Designing an antibody against a bacterial STAS domain

The target is a STAS domain-containing protein from Betaproteobacteria. The site considered here spans a helix face, neighbouring strands and the loops around them.

Target sequence: MNDRVEVSGPATVSDASTLLAEGVAALSASNLPVAEFDLTDVTIVDSSLLAVVFGWMRAAKTSGKSIRLTHLPPSFLSLAAVYDVADLLPQH

The binder is an antibody Fv, with VH and VL each numbered sequentially.

Starting design: VH: EVQLVESGGGLVQPGRSLRLSCTTSGFEFGIFTMSWFRQAPGKGLEWVGFIRKKRLGYTAEYAAFVKGRFTISRDDSRSIAYLQMTSLKPEDTAVYYCSRDGGFGSAPDYWGQGTLVTVSS VL: DILMTQTPLSLSVTPGQPASISCKSSQSLVDSNGYSSLYWYLQKPGQSPQLLIYEASNRASGVPERFSGSGSGTDFTLKIRRVEAEDVGVYYCMQKLQNRYTFGQGTKVEIK

The two are predicted to dock like this:
């Protein structure tokens, strides 16, 4: 059983620090061991979202939790492949 | 500690205006949507509207009964949300609550204690 | 707007006995990603509402295990396995599908 964290709107370099803070706040409020970050409503991405996701993963680990990503935008998956980090993403 | 405190309620005549404030502390205000709800005396809860966070453009949504009369705004530098009410009617008499929205469970999770607005001649 | 109907509107329960509250919506509350947009709140006497259950079945932080939510689609249930004196108040279901929130009428739970 997972907590869903809705992620919406632009996810670019100008959003990165705010988006990181949003996810960390959601993790601290979660009482389940896995938080599911749902990216359905993310509109625009750049490579900074990779850094944000890894930041979320670090924050979750610090709290004894893990994260899972769902509904990843195709453009985000492409960026992860270009940077050769796709297998590091928590997709399941 | 997460706190939300509503203020600005009181007795006001029909047709007049009133601005409510929601002063917050204990969390990063700018990353949350802020919602307003109301509850008429002895009645159930009713959504008034919300204002989205900065990253989502500060856009607002309102319940059908409110359209045109109320405006929700926010001041992120002061961590305050506002509900500006105009053309008040007796049926607007209620305790008004603000709530932090989009947090836990992607829902209104922390609520203030409420402020009473009484619209009567 | 999505209509939310709660039954019963009032419930008097002996301490230690179970309680069950039904919430029915006028349309499916399943969002495009398969999550139920259904929430339960408790408003204790003289207090503001507090979140109990989110997304139909998940307990909010600090909510005792005696509370459980279930259901999907249009039919949802809140159960209290063994009612305690501190559980008195009015229980509301709420939906937030399509960025518009509506509540059920509320169910008042009392101890007899």

All structures and effects of sequence changes are computed predictions, not measurements. Each variant is built on the running best and compared with it. At first this is the starting design, which the model cannot place confidently on the target.

Problem: Does VL Y35K, in CDR-L1, represent an improvement in predicted binding?

Solution: No, a predicted regression. Neither the aromatic tyrosine nor the flexible, positive lysine gives a reliable pose, so contacts cannot explain the difference. VL Tyr35 stays.

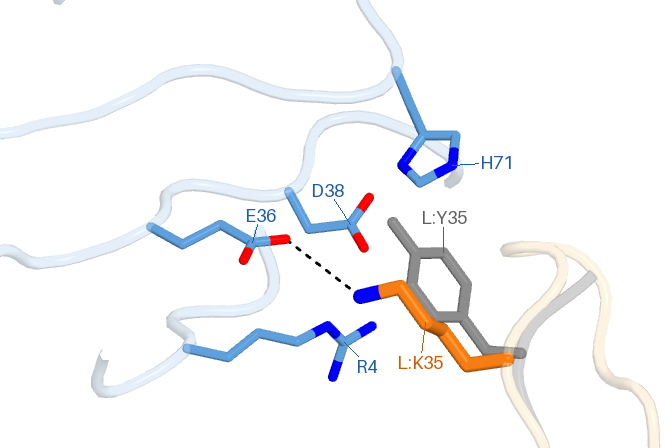
VL Y35K near target Arg4, Glu36 and Asp38, with the old binder overlaid on the new pose (old side chain gray, new orange, target blue). These views use one predicted model apiece and draw its polar contacts as dashes; the text goes by what most predictions agree on, which may be fewer bonds.

Problem: Is VH F104L, in CDR-H3, tolerated without loss of predicted affinity?

Solution: Yes, and predicted affinity even improves greatly. A defined pose emerges, with VH Leu104 resting against target Asp3, Ala29 and Ser30. A branched aliphatic side chain probably fits this patch better than a broad ring. This variant becomes the running best.

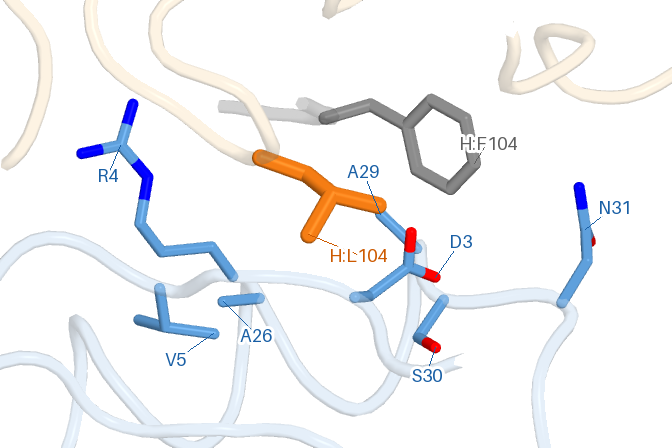
VH F104L with target Asp3, Ala26, Ala29 and Ser30.

Problem: Does VH L104Y leave modelled binding intact?

Solution: No, it severely impairs modelled binding. The leucine's packing against target Asp3, Ala29 and Ser30 gives way to an uncertain pose. Like phenylalanine, tyrosine may be too bulky for this spot. Leucine is kept.

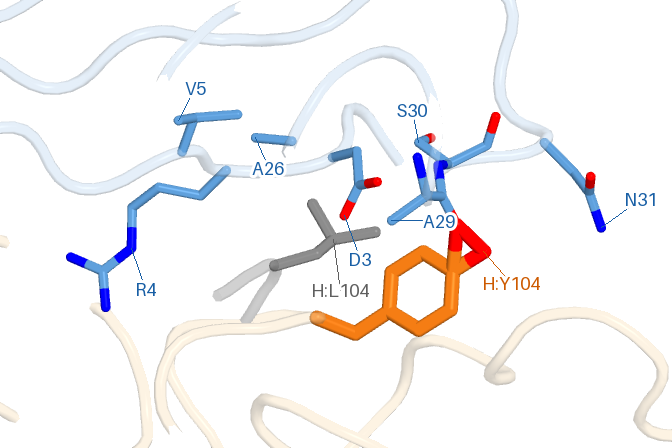
VH L104Y with target Asp3, Ala29 and Ser30.

Problem: Does VH S106L, in CDR-H3, improve predicted binding?

Solution: Yes, a predicted improvement. Serine hydrogen-bonds to target Glu6, whereas leucine packs against it. Close approaches of VL Asp31 and Glu55 to that same acidic residue also disappear. Added packing and reduced repulsion may together outweigh the lost bond. The running best now carries VH Leu106.

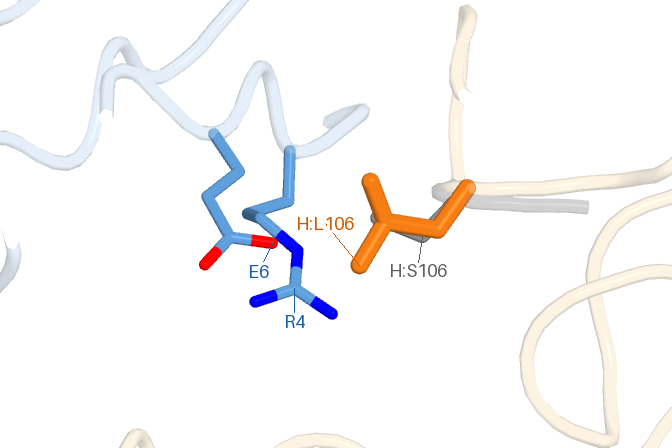
VH S106L with target Arg4 and Glu6.

Problem: Is VH L56I, in CDR-H2, tolerated without loss of computed affinity?

Solution: No, computed affinity falls sharply. VH Leu56 only grazes target Ser8 and Gly9, yet with its isomer the model finds no dependable pose. Such light contact does not explain so large an effect. Leucine remains.

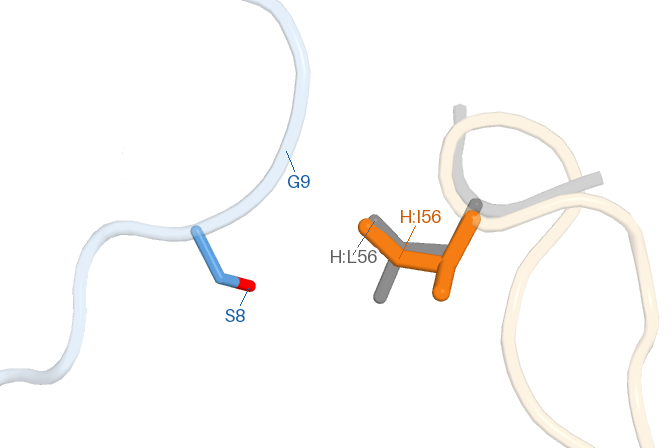
VH L56I with target Ser8 and Gly9.

Problem: Does VH L104F, which restores the original residue, leave predicted binding intact?

Solution: No, it badly impairs predicted binding. Phenylalanine leaves the leucine's site at target Asp3, Ala29 and Ser30 to lie against Val5, Glu6, Glu22 and Ala26, with a backbone-to-backbone hydrogen bond to Glu6. VH Leu106 loses its packing on target Glu6. The ring seems to force a less favorable arrangement despite its new contacts, and the variant is dropped.

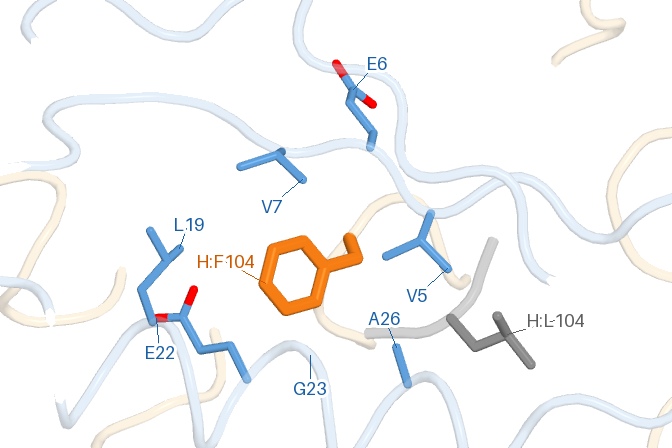
VH L104F with target Val5, Glu6, Glu22 and Ala26, the old binder overlaid on the new pose.

Problem: Is the framework replacement VL Y54F an improvement in modelled binding?

Solution: No, a large modelled regression. VL Tyr54 both packs against target Asp3 and hydrogen-bonds to it. Phenylalanine lacks only the hydroxyl, yet the pose becomes unreliable, suggesting that this bond helps locate the antibody. Tyrosine stays.

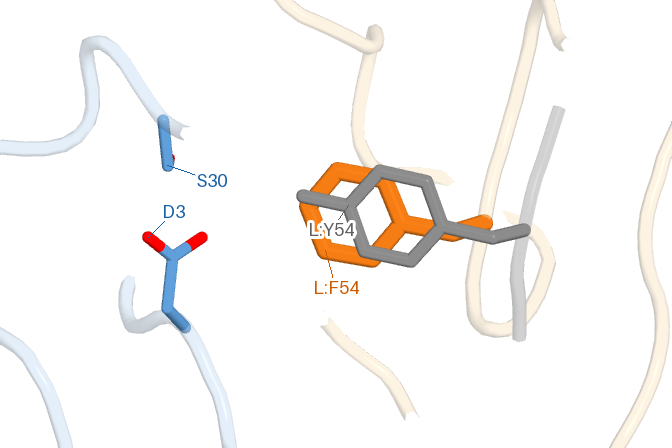
VL Y54F with target Asp3 and Ser30.

Problem: Are VH E28D in CDR-H1, and VH G102S and G103Q in CDR-H3, tolerated together without loss of predicted affinity?

Solution: Yes, and predicted affinity improves. VH position 28 still just brushes target Ala21, and position 102 still makes no lasting contact. VH Gln103, unlike the glycine, lies along the target helix at Glu22, Ala25 and Ala26, while VL Asn33 gains packing on target His71. The added helix coverage is a plausible cause, but no replacement is tested alone. All three enter the running best.

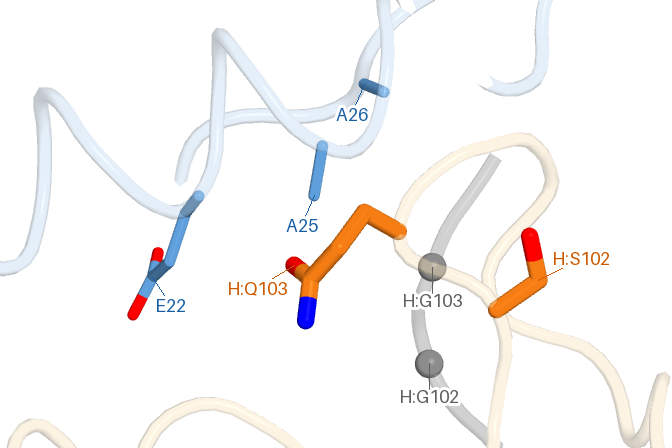
VH G103Q and G102S with target Glu22, Ala25 and Ala26.

Problem: Does VH L104G leave computed binding intact?

Solution: No, computed binding is much weaker. Glycine gives up the packing on target Asp3, Ala29 and Ser30 and merely skims Arg4, Val5 and Glu6. VH Gln103 also loses its helix contacts. New packing of VH Arg55 on target Glu22 and a backbone hydrogen bond between VL Arg59 and target Asn31 do not compensate. The leucine, which is retained, apparently helps seat its neighbour too.

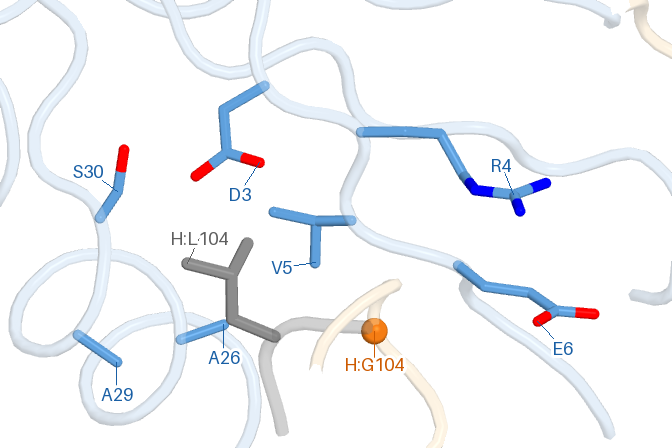
VH L104G with target Asp3, Arg4, Val5, Glu6, Ala29 and Ser30.

Problem: Does combining VH R55T and L56G in CDR-H2 with VH L106I improve predicted binding?

Solution: No, a steep predicted regression, with no settled pose. In the running best, VH Arg55 hydrogen-bonds to the backbone of target Ser8 and Pro10, packs against Asp15, Thr18 and Leu19, and forms a salt bridge with Glu22. Threonine is too short to span that network. However, the leucines near target Ser8 and Glu6 change too, so the blame cannot be divided. None is kept.

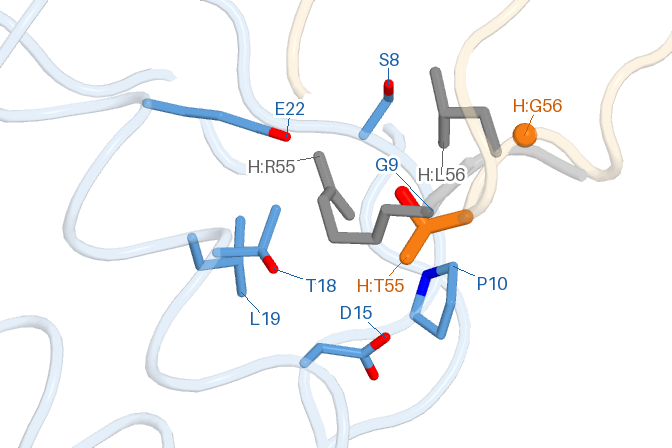
VH R55T and L56G overlaid on the earlier pose, with target Ser8, Pro10, Asp15 and Glu22.

Problem: Is VH R55E tolerated without loss of modelled affinity?

Solution: No, modelled affinity drops heavily and the pose becomes uncertain. Glutamate cannot donate the arginine's hydrogen bonds to the target backbone, and it would bring negative charge near target Asp15 and Glu22. This single replacement supports a central role for VH Arg55, which stays.

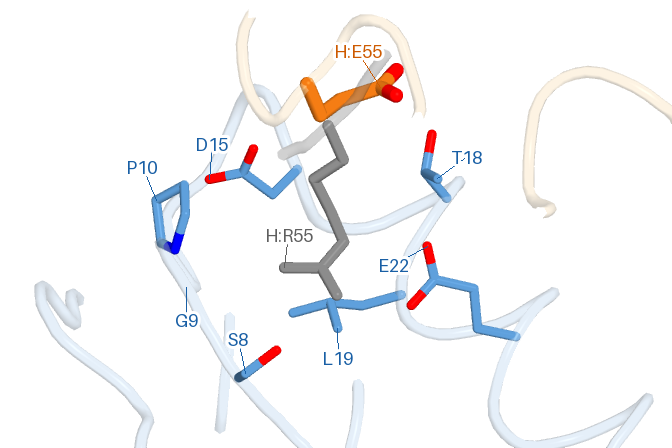
VH R55E overlaid on the earlier pose, with target Ser8, Pro10, Asp15 and Glu22.

Problem: Does VH K53H, in CDR-H2, leave predicted binding intact?

Solution: Yes, and it improves predicted binding. Lysine packs against target Glu22 and forms a salt bridge with it, while histidine makes a hydrogen bond instead. Since VH Arg55 already pairs with that glutamate, a compact, largely neutral partner may suit it better than a second positive charge. VH His53 joins the running best.

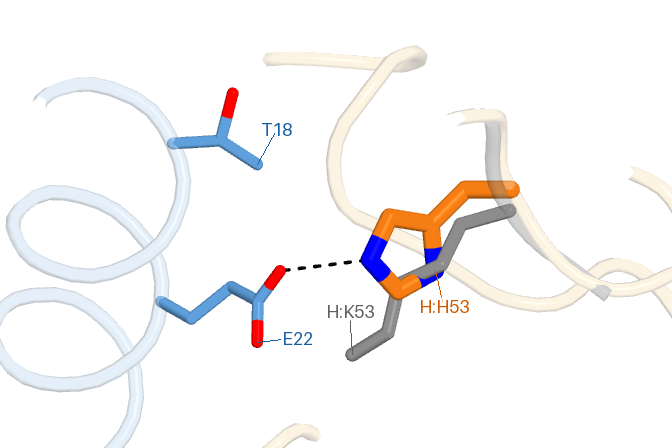
VH K53H with target Thr18 and Glu22.

Problem: Does VH I31K, in CDR-H1, represent an improvement in computed binding?

Solution: No, a major computed regression. Isoleucine packs against target Ala21 and Glu22, and with lysine no convincing pose is found. Despite the nearby acid, this position seems to need nonpolar bulk more than charge. VH Ile31 is retained.

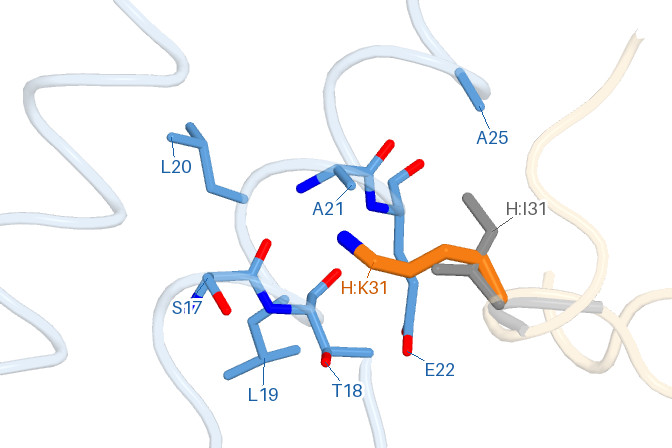
VH I31K overlaid on the earlier pose, with target Thr18, Ala21, Glu22 and Ala25.

Problem: Are VH R55K, L56M and L104V tolerated together without loss of predicted affinity?

Solution: No, much predicted affinity is lost, along with any clear pose. Lysine keeps the charge but lacks arginine's forked hydrogen-bonding group, valine has less reach toward target Asp3, Ala29 and Ser30, and methionine alters the light contact with Ser8 and Gly9. Any of these conservative changes could contribute. The running best stands.

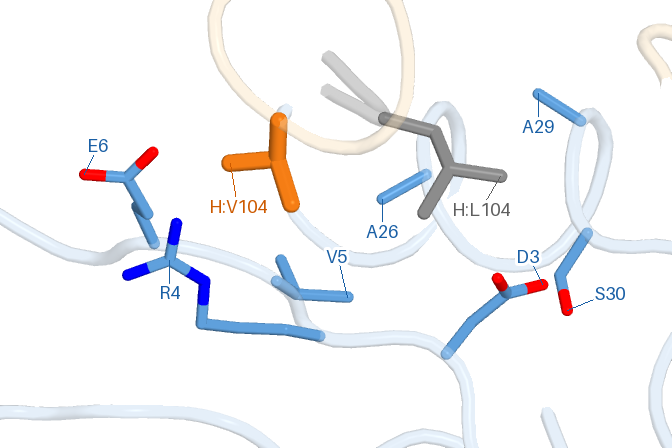
VH L104V overlaid on the earlier pose, with target Asp3, Ala29 and Ser30.

Problem: Do VH F32G in CDR-H1, VH G105L in CDR-H3 and VL N33F in CDR-L1 leave modelled binding intact?

Solution: No, they greatly impair modelled binding. VH positions 32 and 105 lose their faint contacts with target Ala25 and Arg4, respectively. VL Asn33 hydrogen-bonds to target Asp38 and Thr40 and packs on His71, whereas phenylalanine only packs, against Arg4, Glu6, Asp38, Thr40 and Asp41. The hydrogen bond from VL Tyr35 to target Glu36 and the salt bridge from VL Lys96 to target Glu6 also vanish. Trading polar bonds for a ring on an acidic surface may be costly, though the effects are not separated. All three are discarded.

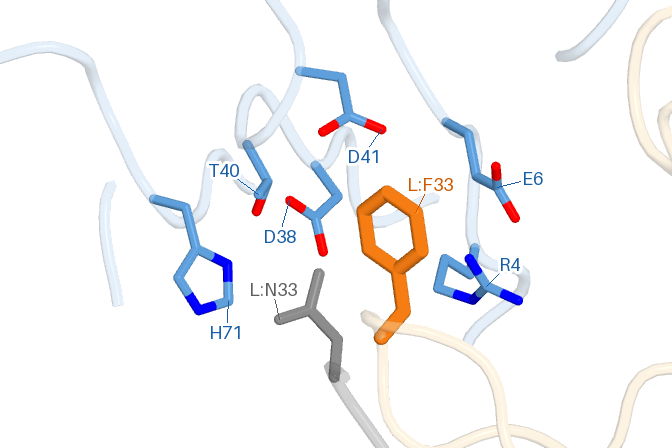
VL N33F with target Arg4, Glu6, Asp38, Thr40, Asp41 and His71.

Problem: Does VH I31V improve predicted binding?

Solution: No, a large predicted regression. Valine, one carbon smaller, still packs against target Glu22 but no longer against Ala21. VH Phe32 gains packing on target Ala25 without making up the loss. Together with the lysine result, this suggests that both size and nonpolar character matter here. Isoleucine stays.

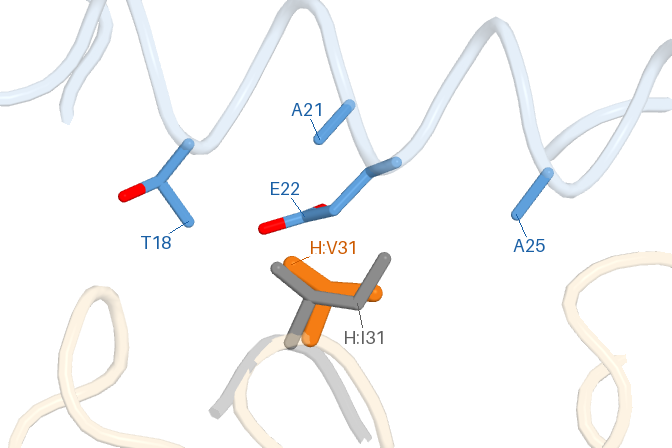
VH I31V with target Ala21, Glu22 and Ala25.

Problem: Are VH L56N, VH Q103R and the CDR-L2 replacement VL S61I tolerated without loss of computed affinity?

Solution: No, computed affinity is far lower. VH Asn56 gains a hydrogen bond to target Ser8, and VL position 61 goes from brushing target Asn31 to packing on Ala29 and Ser30. But VH Arg103 abandons the glutamine's helix contacts and scarcely reaches target Glu6. VL Lys96 loses its salt bridge to that glutamate, although a repulsion from VL Glu55 goes too. The losses appear to outweigh the gains, with no single replacement identifiable as the cause. None is carried forward.

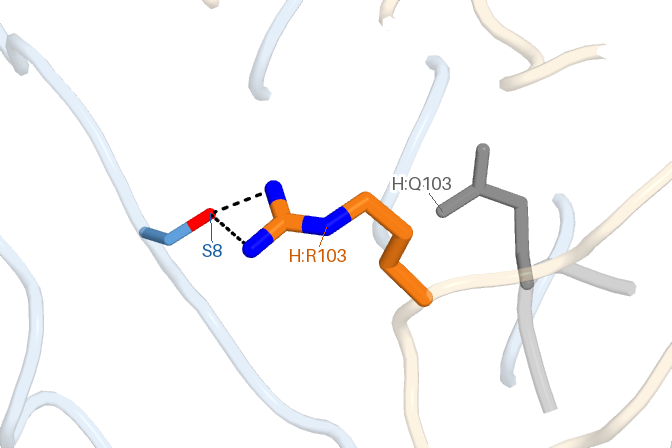
VH Q103R with target Ser8, the old binder overlaid on the new pose.

Problem: Does VH L56Q leave predicted binding intact?

Solution: No, it strongly impairs predicted binding, and the model cannot settle on a pose. As with isoleucine, the leucine's marginal contact with target Ser8 and Gly9 offers little explanation. VH Leu56 may instead help shape the loop that presents Arg55, and it is kept.

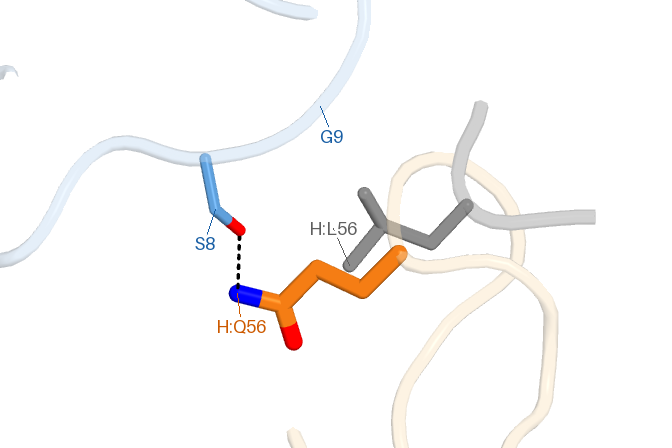
VH L56Q with target Ser8 and Gly9.

The best design overall carries VH E28D, K53H, G102S, G103Q, F104L and S106L, with VL unchanged. Its modelled interface is confident, and it is predicted to bind far better than the starting design.

Final design: VH: EVQLVESGGGLVQPGRSLRLSCTTSGFDFGIFTMSWFRQAPGKGLEWVGFIRHKRLGYTAEYAAFVKGRFTISRDDSRSIAYLQMTSLKPEDTAVYYCSRDSQLGLAPDYWGQGTLVTVSS VL: DILMTQTPLSLSVTPGQPASISCKSSQSLVDSNGYSSLYWYLQKPGQSPQLLIYEASNRASGVPERFSGSGSGTDFTLKIRRVEAEDVGVYYCMQKLQNRYTFGQGTKVEIK

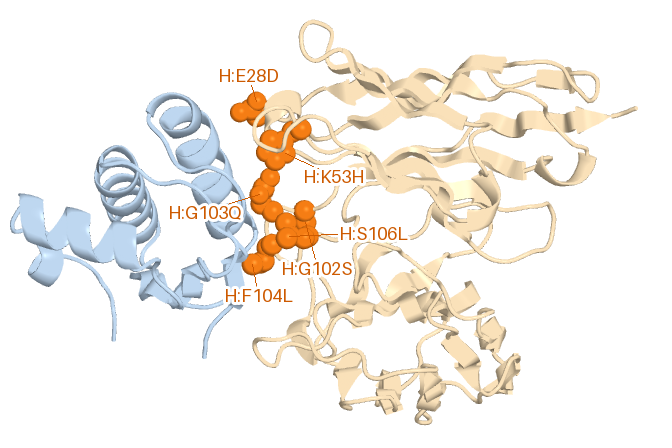
The whole final complex, with the target pale blue, the binder pale orange and side chains that differ from the start as orange spheres.

On the target's helix side, the predictions favor arginine at VH 55, linking the Ser8 and Pro10 backbone to Glu22, and histidine over lysine at VH 53. They favor isoleucine at VH 31 against target Ala21 and Glu22, and leucine at VH 56, for reasons the contacts leave unclear. In CDR-H3, they favor leucine at 104 against target Asp3, Ala29 and Ser30, and leucine at 106 against Glu6. VH Gln103 covers the helix, though its benefit is not isolated.

On the strand side, the favored design offers polar partners. VL Tyr54 hydrogen-bonds to target Asp3, VL Tyr35 to target Glu36, and VL Asn33 to target Asp38 and Thr40. VL Asp31 and Glu55 pair with target Arg4, and VL Lys96 with target Glu6, although VL Glu55 also sits close to that like charge.

The predictions argue against aromatic rings or glycine at VH 104, an acid at VH 55, lysine or valine at VH 31, isoleucine or glutamine at VH 56, and removing the hydroxyl of VL Tyr54.